# Substitutions at an antibody Fv interface with FeoA

The target is the iron transporter FeoA from Bacillota.

Target sequence: MENTDAVVQNNSHVSDCHRPTQASSCSQQLPLSMVHAGERVRVKCVCGKDETRRFLSNLGFVENAEIAVITEMNGNVIVNIKGTRLAVSKVMARRVMTF

Starting Fv, with heavy (H:) and light (L:) chains each numbered sequentially: VH: QVQLVQSGAEVKKPGASVKVSCKASGYDFTKVGNNWMRQAPGQGLEWMGWIHLKEDKTTYADKFQGRVTFTLDTSISTAYMELSRLRSDDTAVYYCARPYGKMPHSPLAKWGQGTLVTVSS VL: DVVMTQSPLSLPVTLGQPASISCRSSQSVPRENNFILLHWYLQKPGQSPQLLIYLASRRKWGVPDRFSGSGSGTDFTLKISRVEAEDVGVYYCMQSGENQHTFGQGTKLEIK

Predicted starting complex, target first:
Amino acid sequence: MENTDAVVQNNSHVSDCHRPTQASSCSQQLPLSMVHAGERVRVKCVCGKDETRRFLSNLGFVENAEIAVITEMNGNVIVNIKGTRLAVSKVMARRVMTF
Amino acid sequence: QVQLVQSGAEVKKPGASVKVSCKASGYDFTKVGNNWMRQAPGQGLEWMGWIHLKEDKTTYADKFQGRVTFTLDTSISTAYMELSRLRSDDTAVYYCARPYGKMPHSPLAKWGQGTLVTVSS
Amino acid sequence: DVVMTQSPLSLPVTLGQPASISCRSSQSVPRENNFILLHWYLQKPGQSPQLLIYLASRRKWGVPDRFSGSGSGTDFTLKISRVEAEDVGVYYCMQSGENQHTFGQGTKLEIK
């Protein structure tokens, strides 16, 4: 993925979704990486503040977006989101919080 | 699409054994654990145990320890539950199920249709 | 073993009214990575159980938002804000801790 540089540039400003100020926050949600293939989920939020969030949002990972988890292949999670089949790395799937 | 299809109903005599099958489709059977439950007529659900090939782990509920055996046949994506020395109070619908997620001790998202085992003299 | 006790065991409800089911455990229900290992299943007449609420408060895909779960420690509640005919069945709580998983006795919800 040739545009991953934009996500990396903001690592110093990325807040951890697992460290919210109050209950019912993004950090109390189940990561996409922990859901078995064959399940369907919705995006609650994406961990990360700037470039990571923007990158995943451009791929369709926005609040309430529906995701079908299709399979795992070569360390990637294959999903269907908004009619598009995507391979999402395990690292990126950990940043997509689901409900 | 994920499915768990169980073997048909069985009638057994006390003292016999029964082996219920659970054929999985739509996912990698070796990467997802398999749970067994039962439900006596008019009664509640009872967990019997769990088997996971990749974790090399089998756990039996204390009540069934020594009488139940879980096995897997990966070539046909099928899990088996065998219950021995049957009694009339083993009459129940037996269910297989697989977990929702990869976390340890996950809830059970997909259930088979159930297999009625009747034990009568 | 952790004993899960549900109340009521029988719950007749008027269509359109709220319903509430309690589940109490004999010991604090375990947490794993801050997730509470308490789940709710619905068994509709003649069907296999289906997962309704997992990790105490999360709705499974396809479960209407009139269902909600709450609680921690030893006390858990399933609420239905407005009961519909399709909600008839037996509700089970279940803890999935460590070496033994245990179900409550079930709560039979009926329309009166």

All structures and binding outcomes here are computational predictions, and none has been measured.

## CDR-H3 and CDR-H1 along target residues 30–41

Step 1 combines H:Y100→F with H:A109→S and is computed to be favorable. Without its hydroxyl, the ring at H:100 still lies against target L30, V35 and E39 and now reaches V41, while the main chain stays hydrogen-bonded to that of target H36. H:A109 only grazes target E39, whereas serine hydrogen-bonds to it. L:F35 also gains contact with target Q28. Either the greasier ring or the new hydrogen bond could be responsible, and both substitutions pass into the parent, the running best on which each step builds.

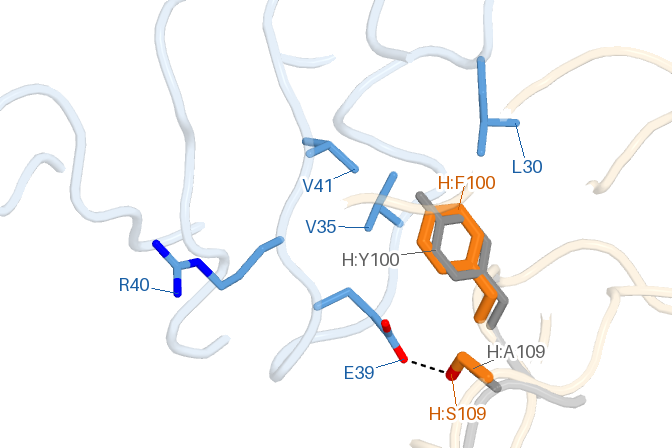
H:Y100→F and H:A109→S, with old side chains in gray, new ones in orange, and target L30, V35, E39, R40 and V41 in blue. Dashes in these pictures mark polar contacts in a single prediction; the text counts only contacts that most of the models share.

Step 2, H:P99→F with H:K102→W, ranks lower than the parent and is dropped. Tryptophan keeps contact with target M34 and H36, but loses the lysine's salt bridge to E72 and its hydrogen bond to the S33 backbone. H:F99, despite its size, meets target H36 more loosely than proline does. Either substitution could account for the drop.

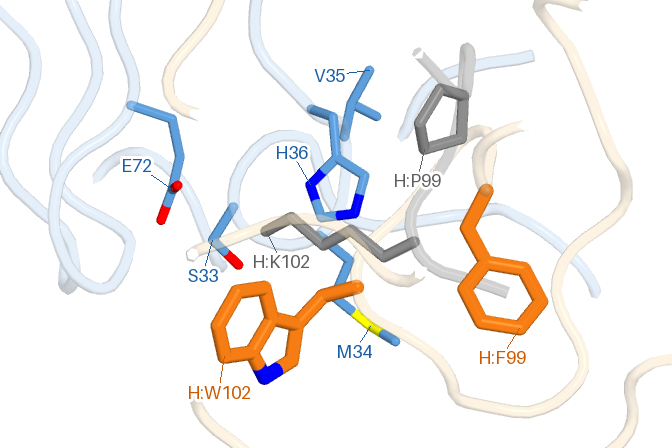
H:K102→W and H:P99→F beside target S33, M34, V35, H36 and E72.

In step 3, H:V32→N in CDR-H1 is expected to reduce affinity sharply. Valine rests against target H36, and asparagine keeps that contact while adding a hydrogen bond, so the contacts do not explain the loss. Possibly the bond fails to repay the cost of stripping water from the amide. Valine stays.

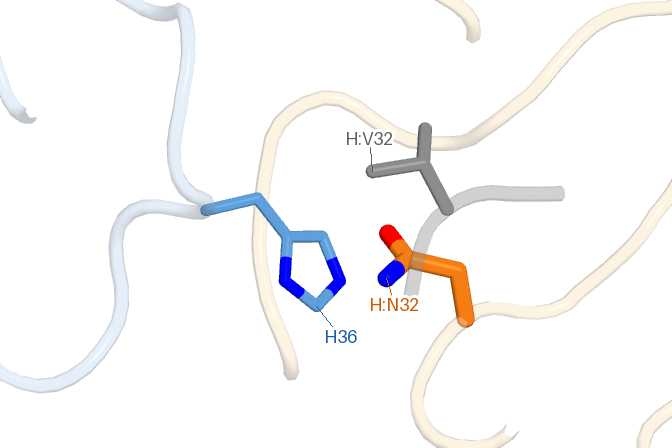
H:V32→N next to target H36.

## CDR-L2 near target Q28 and Q29

Step 4, L:R58→N, comes out ahead in the prediction and joins the parent. Arginine hydrogen-bonds to the target Q28 backbone and to Q29, and also lies along Q29. Asparagine retains only the Q28 bond. Lost contacts hardly explain a gain, although a short, neutral side chain may be cheaper to hold here than a long, charged one.

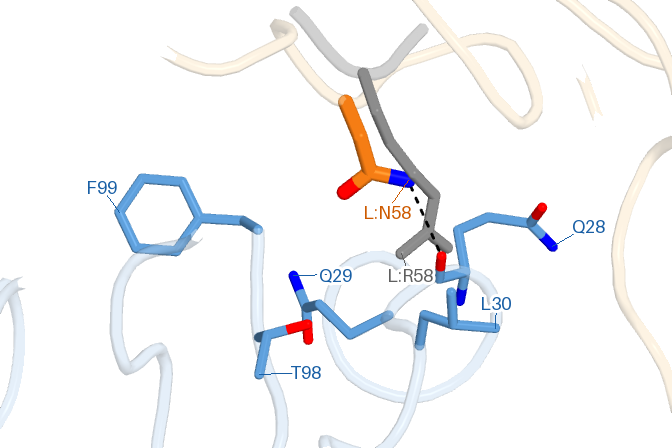
L:R58→N with target Q28, Q29, L30, T98 and F99.

## CDR-H3 and its neighbors around target H36 and E39

Step 5 pairs H:R98→S with L:F35→M and is computed to be unfavorable, so neither is kept. At the base of CDR-H3, arginine forms a salt bridge with target E39 and a hydrogen bond to the A37 backbone. Serine makes neither, and H:V2 loses touch with target G38. In CDR-L1, methionine stays on target L30 and trades Q28 for Q29. The missing arginine is the likelier cause, though it is not tested alone.

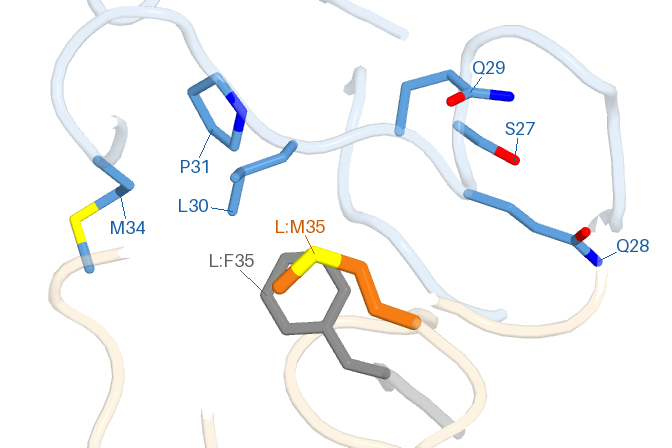
L:F35→M among target S27 through P31 and M34.

Step 6 makes H:P99→A alone, and the result is expected to be a weaker binder. Proline sits against target H36, while alanine only brushes H36 and E39. Proline also restricts the backbone, so it may both supply contact surface and hold CDR-H3 in shape. The parent keeps it.

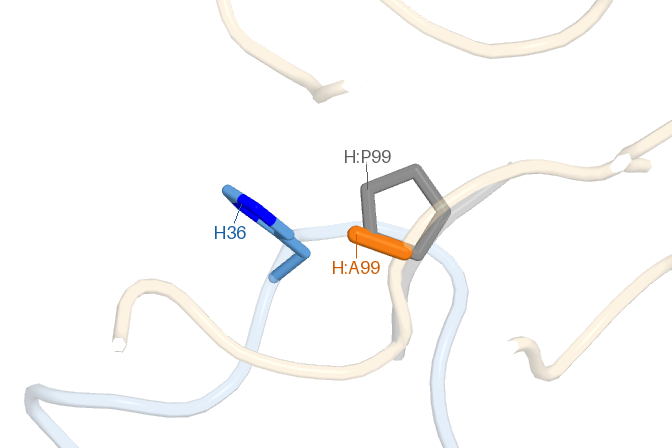
H:P99→A beside target H36.

Step 7 brings together H:F100→M, H:G101→L and L:K60→Y, and is expected to enhance affinity. Methionine stays against target E39 but gives up the ring's contacts with L30, V35 and V41. Leucine, in a spot that had no side chain, takes over target L30 and V35, and H:M103 shifts from target L30 to M34. The main chain at H:100 and H:101 remains bonded to target H36. In CDR-L2, tyrosine replaces a salt bridge to target E39 with a hydrogen bond. The redistributed hydrophobic contact plausibly helps, but no single substitution can be credited. All three enter the parent.

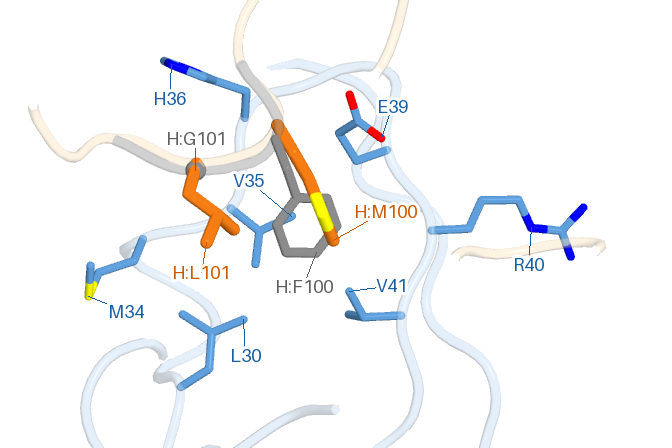
H:F100→M and H:G101→L with target L30, M34, V35, H36, E39 and V41.

With H:V32→L, step 8 ranks about level with the parent and is not adopted. Leucine leans on target H36 as valine does. Set beside the asparagine result, this suggests that nonpolar character matters more here than exact size.

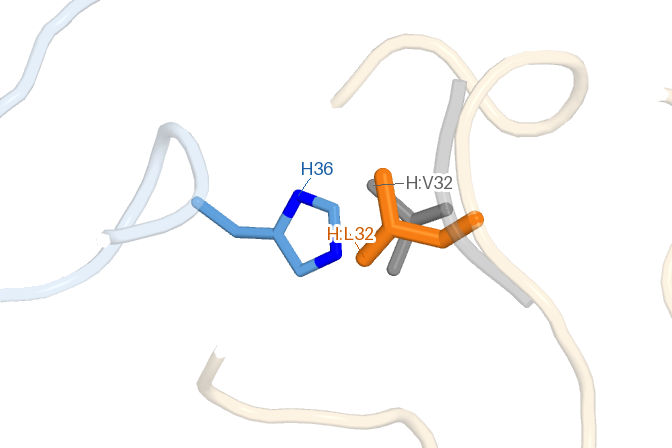
H:V32→L next to target H36.

## Around target E72, M34 and residues 27–30

Step 9, H:K102→R plus L:S57→H, is computed to be roughly neutral, and the parent stands. Arginine reproduces the lysine's interactions, including the target S33 backbone bond and the E72 salt bridge, and lies more closely against E72. The light-chain histidine loses the serine's faint contact with target S27. Either long cation appears to serve at H:102.

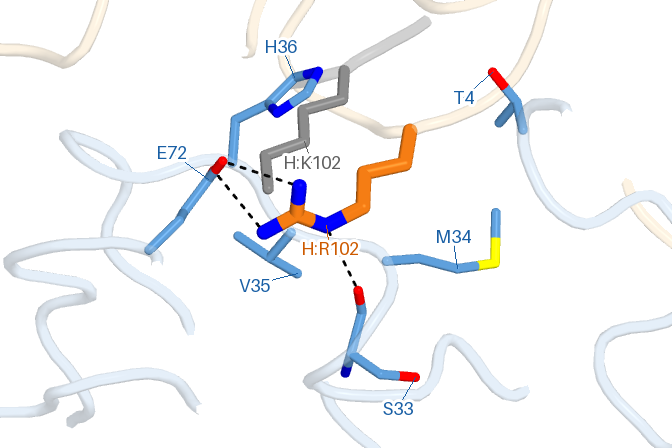
H:K102→R with target S33, M34, H36 and E72.

Step 10 tries H:H52→Y with L:F35→Y and comes out about even in the prediction. Neither residue at H:52, in CDR-H2, engages the target consistently. L:Y35 still covers target Q28, L30 and M34, and its contact with Q29 becomes a hydrogen bond to that residue's backbone. The exchange brings no evident benefit, and neither substitution is retained.

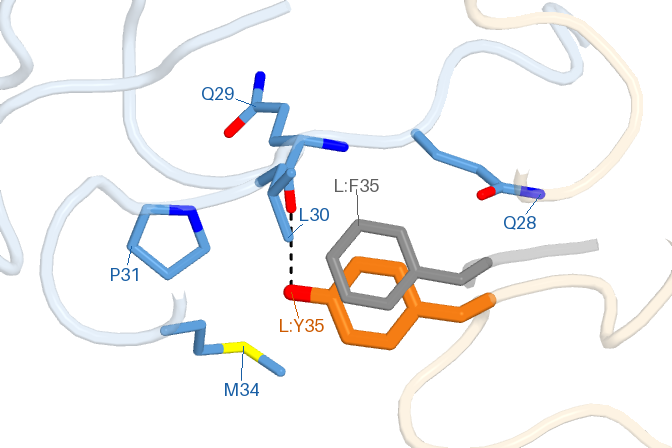
L:F35→Y beside target Q28, Q29, L30, P31 and M34.

## CDR-H3 and the light chain from target Q28 to E39

Step 11 combines H:P99→G, H:S109→M and L:L55→I, and ranks far lower. Glycine keeps little of the proline's contact with target H36 and may loosen the loop. Methionine lies against target E39 without the serine's hydrogen bond. In CDR-L2, isoleucine gains contact with target Q28 and L:S57 bonds to the target C26 backbone, but the heavy-chain losses seem to outweigh these additions. The set is discarded.

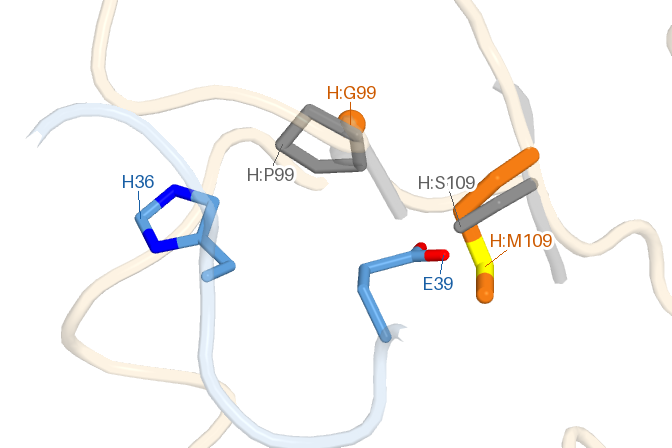
H:P99→G and H:S109→M with target H36 and E39.

Step 12, with H:L101→Q, L:N58→P and L:Y60→H, is expected to give a much weaker binder and is also set aside. Glutamine keeps target L30 but loses V35, placing a polar group on a hydrophobic patch. Histidine fails to keep the tyrosine's hydrogen bond to target E39. Proline settles against target F99, which asparagine only skims, and L:F35 loses target M34. The damage cannot be assigned to one substitution.

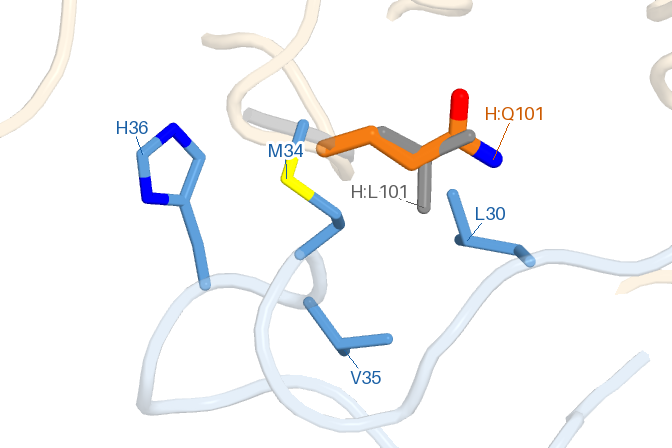
H:L101→Q among target L30, M34, V35 and H36.

In step 13, L:F35→R and L:L55→I together leave predicted affinity about unchanged. Arginine keeps target M34 and bonds to the Q29 backbone, but lets go of Q28 and L30. Isoleucine picks up those same residues, where leucine has no lasting contact. The two effects may cancel, and the parent is left as it is.

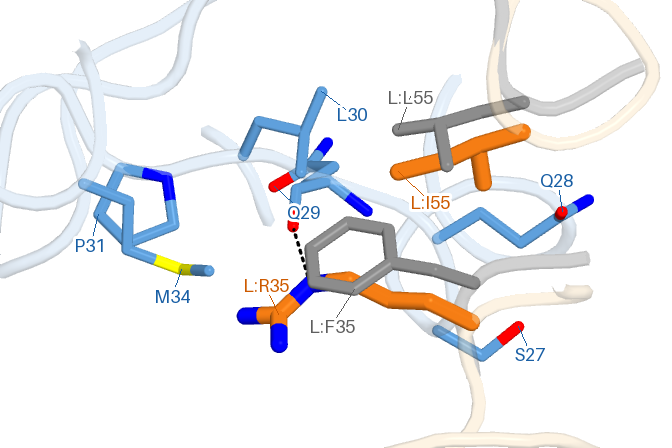
L:F35→R and L:L55→I with target S27 through P31 and M34.

Step 14, L:R31→K with L:Y54→H, ranks alongside the parent and is not carried forward. Neither cation at L:31 holds on to the target. The framework tyrosine only grazes target L30 and F99, and histidine only L30, so there is probably little at stake at either site.

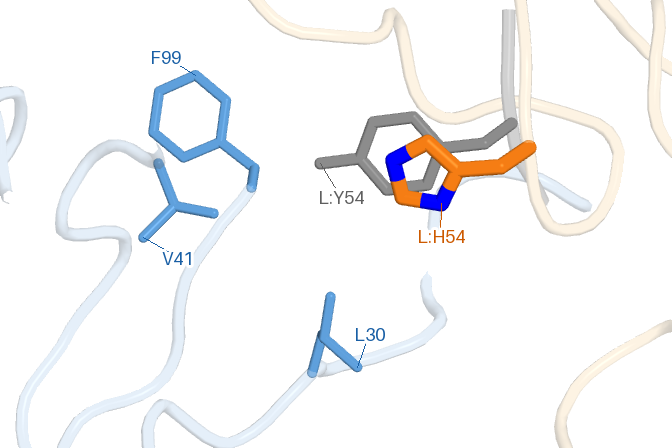
L:Y54→H near target L30, V41 and F99.

## Both ends of CDR-H3 and the adjacent CDR1 loops

Step 15 makes H:R98→L, H:P99→N and H:S109→T, and comes out behind in the prediction. Leucine loses the arginine's bonds to target A37 and E39, asparagine hardly reaches H36, and threonine, despite its hydroxyl, misses the serine's bond to E39. H:V2 again loses target G38. A new salt bridge from H:K110 and closer contact from L:Y60, both to target E39, apparently cannot make up the difference. None of the three is kept.

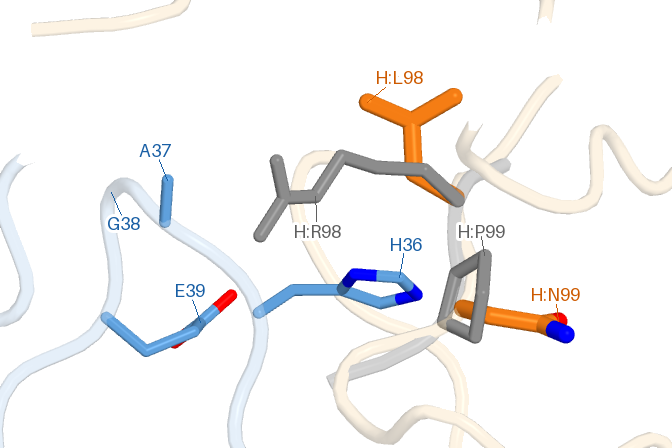
H:R98→L and H:P99→N beside target H36, A37, G38 and E39.

Step 16, H:S109→Q alone, is computed to be strongly unfavorable. Glutamine presses against target E39 but does not hydrogen-bond to it, and a new bond from the L:I36 backbone to target Q28 does not compensate. Together with the methionine and threonine variants, this suggests that the site suits a small donor in just the serine's geometry. Serine remains.

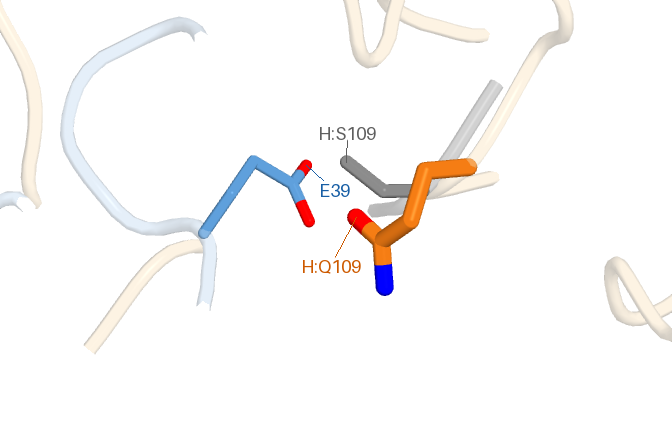
H:S109→Q next to target E39.

Step 17 combines H:G33→Y, H:M100→F and L:F35→Y, with essentially no change in expected affinity. H:Y33, like the glycine, finds no stable partner on the target. H:F100 regains target V41 but not L30 or V35, perhaps because H:L101 now occupies them. L:Y35 again bonds to the target Q29 backbone, this time losing Q28. The parent stands.

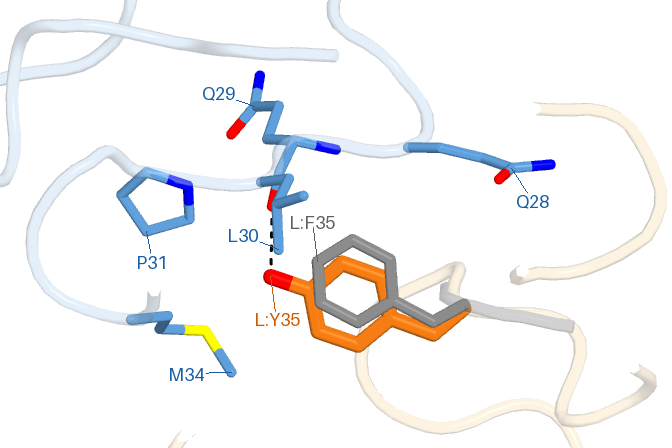
L:F35→Y with target Q28, Q29, L30, P31 and M34.

Step 18, made of H:V32→Q, H:M100→Y and H:K110→N, ranks lower and is dropped. Glutamine keeps target H36 and adds a bond to the A37 backbone, tyrosine adds L30 and V41, and asparagine gives up only a marginal contact with G38. Since contacts mostly increase, they do not explain the outcome. A penalty for an amide at H:32 would agree with step 3, but is not isolated here.

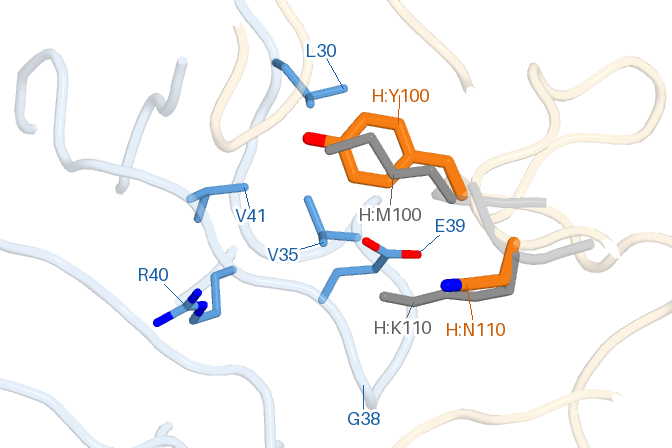
H:M100→Y and H:K110→N with target L30, V35 and G38 through V41.

## The whole interface

The best design is the parent from step 7, carrying H:Y100→M, H:G101→L, H:A109→S, L:R58→N and L:K60→Y relative to the start. It ranks far higher than the starting Fv, and its interface is predicted with confidence.

Final sequence: VH: QVQLVQSGAEVKKPGASVKVSCKASGYDFTKVGNNWMRQAPGQGLEWMGWIHLKEDKTTYADKFQGRVTFTLDTSISTAYMELSRLRSDDTAVYYCARPMLKMPHSPLSKWGQGTLVTVSS VL: DVVMTQSPLSLPVTLGQPASISCRSSQSVPRENNFILLHWYLQKPGQSPQLLIYLASNRYWGVPDRFSGSGSGTDFTLKISRVEAEDVGVYYCMQSGENQHTFGQGTKLEIK

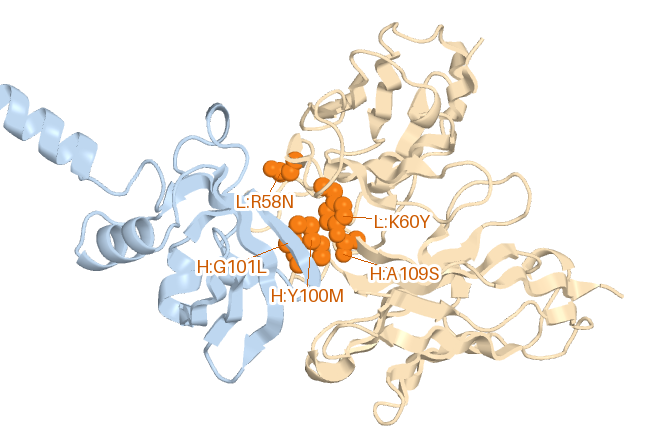
The final complex, with the target in pale blue, the binder in pale orange, and side chains that differ from the start as orange spheres.

The predictions favor a CDR-H3 whose main chain at H:100–102 hydrogen-bonds to target M34 and H36, surrounded by nonpolar side chains. Target H36 is best met by proline at H:99 and valine or leucine at H:32. The target's L30, M34 and V35 patch is covered by H:L101, H:M103 and L:F35, with methionine or phenylalanine apparently acceptable at H:100. L:W61 lies over target R40, V41, R42 and E66, but its contribution is untested.

The target's acidic residues call for well-placed polar partners. The favored design meets E39 with H:R98, a small hydroxyl from H:S109 and a hydrogen bond from L:Y60, and meets E72 with H:K102, where arginine also seems to work. Near target Q28, asparagine is preferred to arginine at L:58, while L:35 appears fairly tolerant.

The clearest things to avoid are asparagine at H:32, a bulkier residue at H:109 and replacement of H:P99. On the less direct evidence of combined substitutions, the predictions also disfavor removing the charge at H:98 or H:102 and making H:101 polar. An extra modelled hydrogen bond is not enough to justify a substitution on this surface, especially where it costs a nonpolar side chain.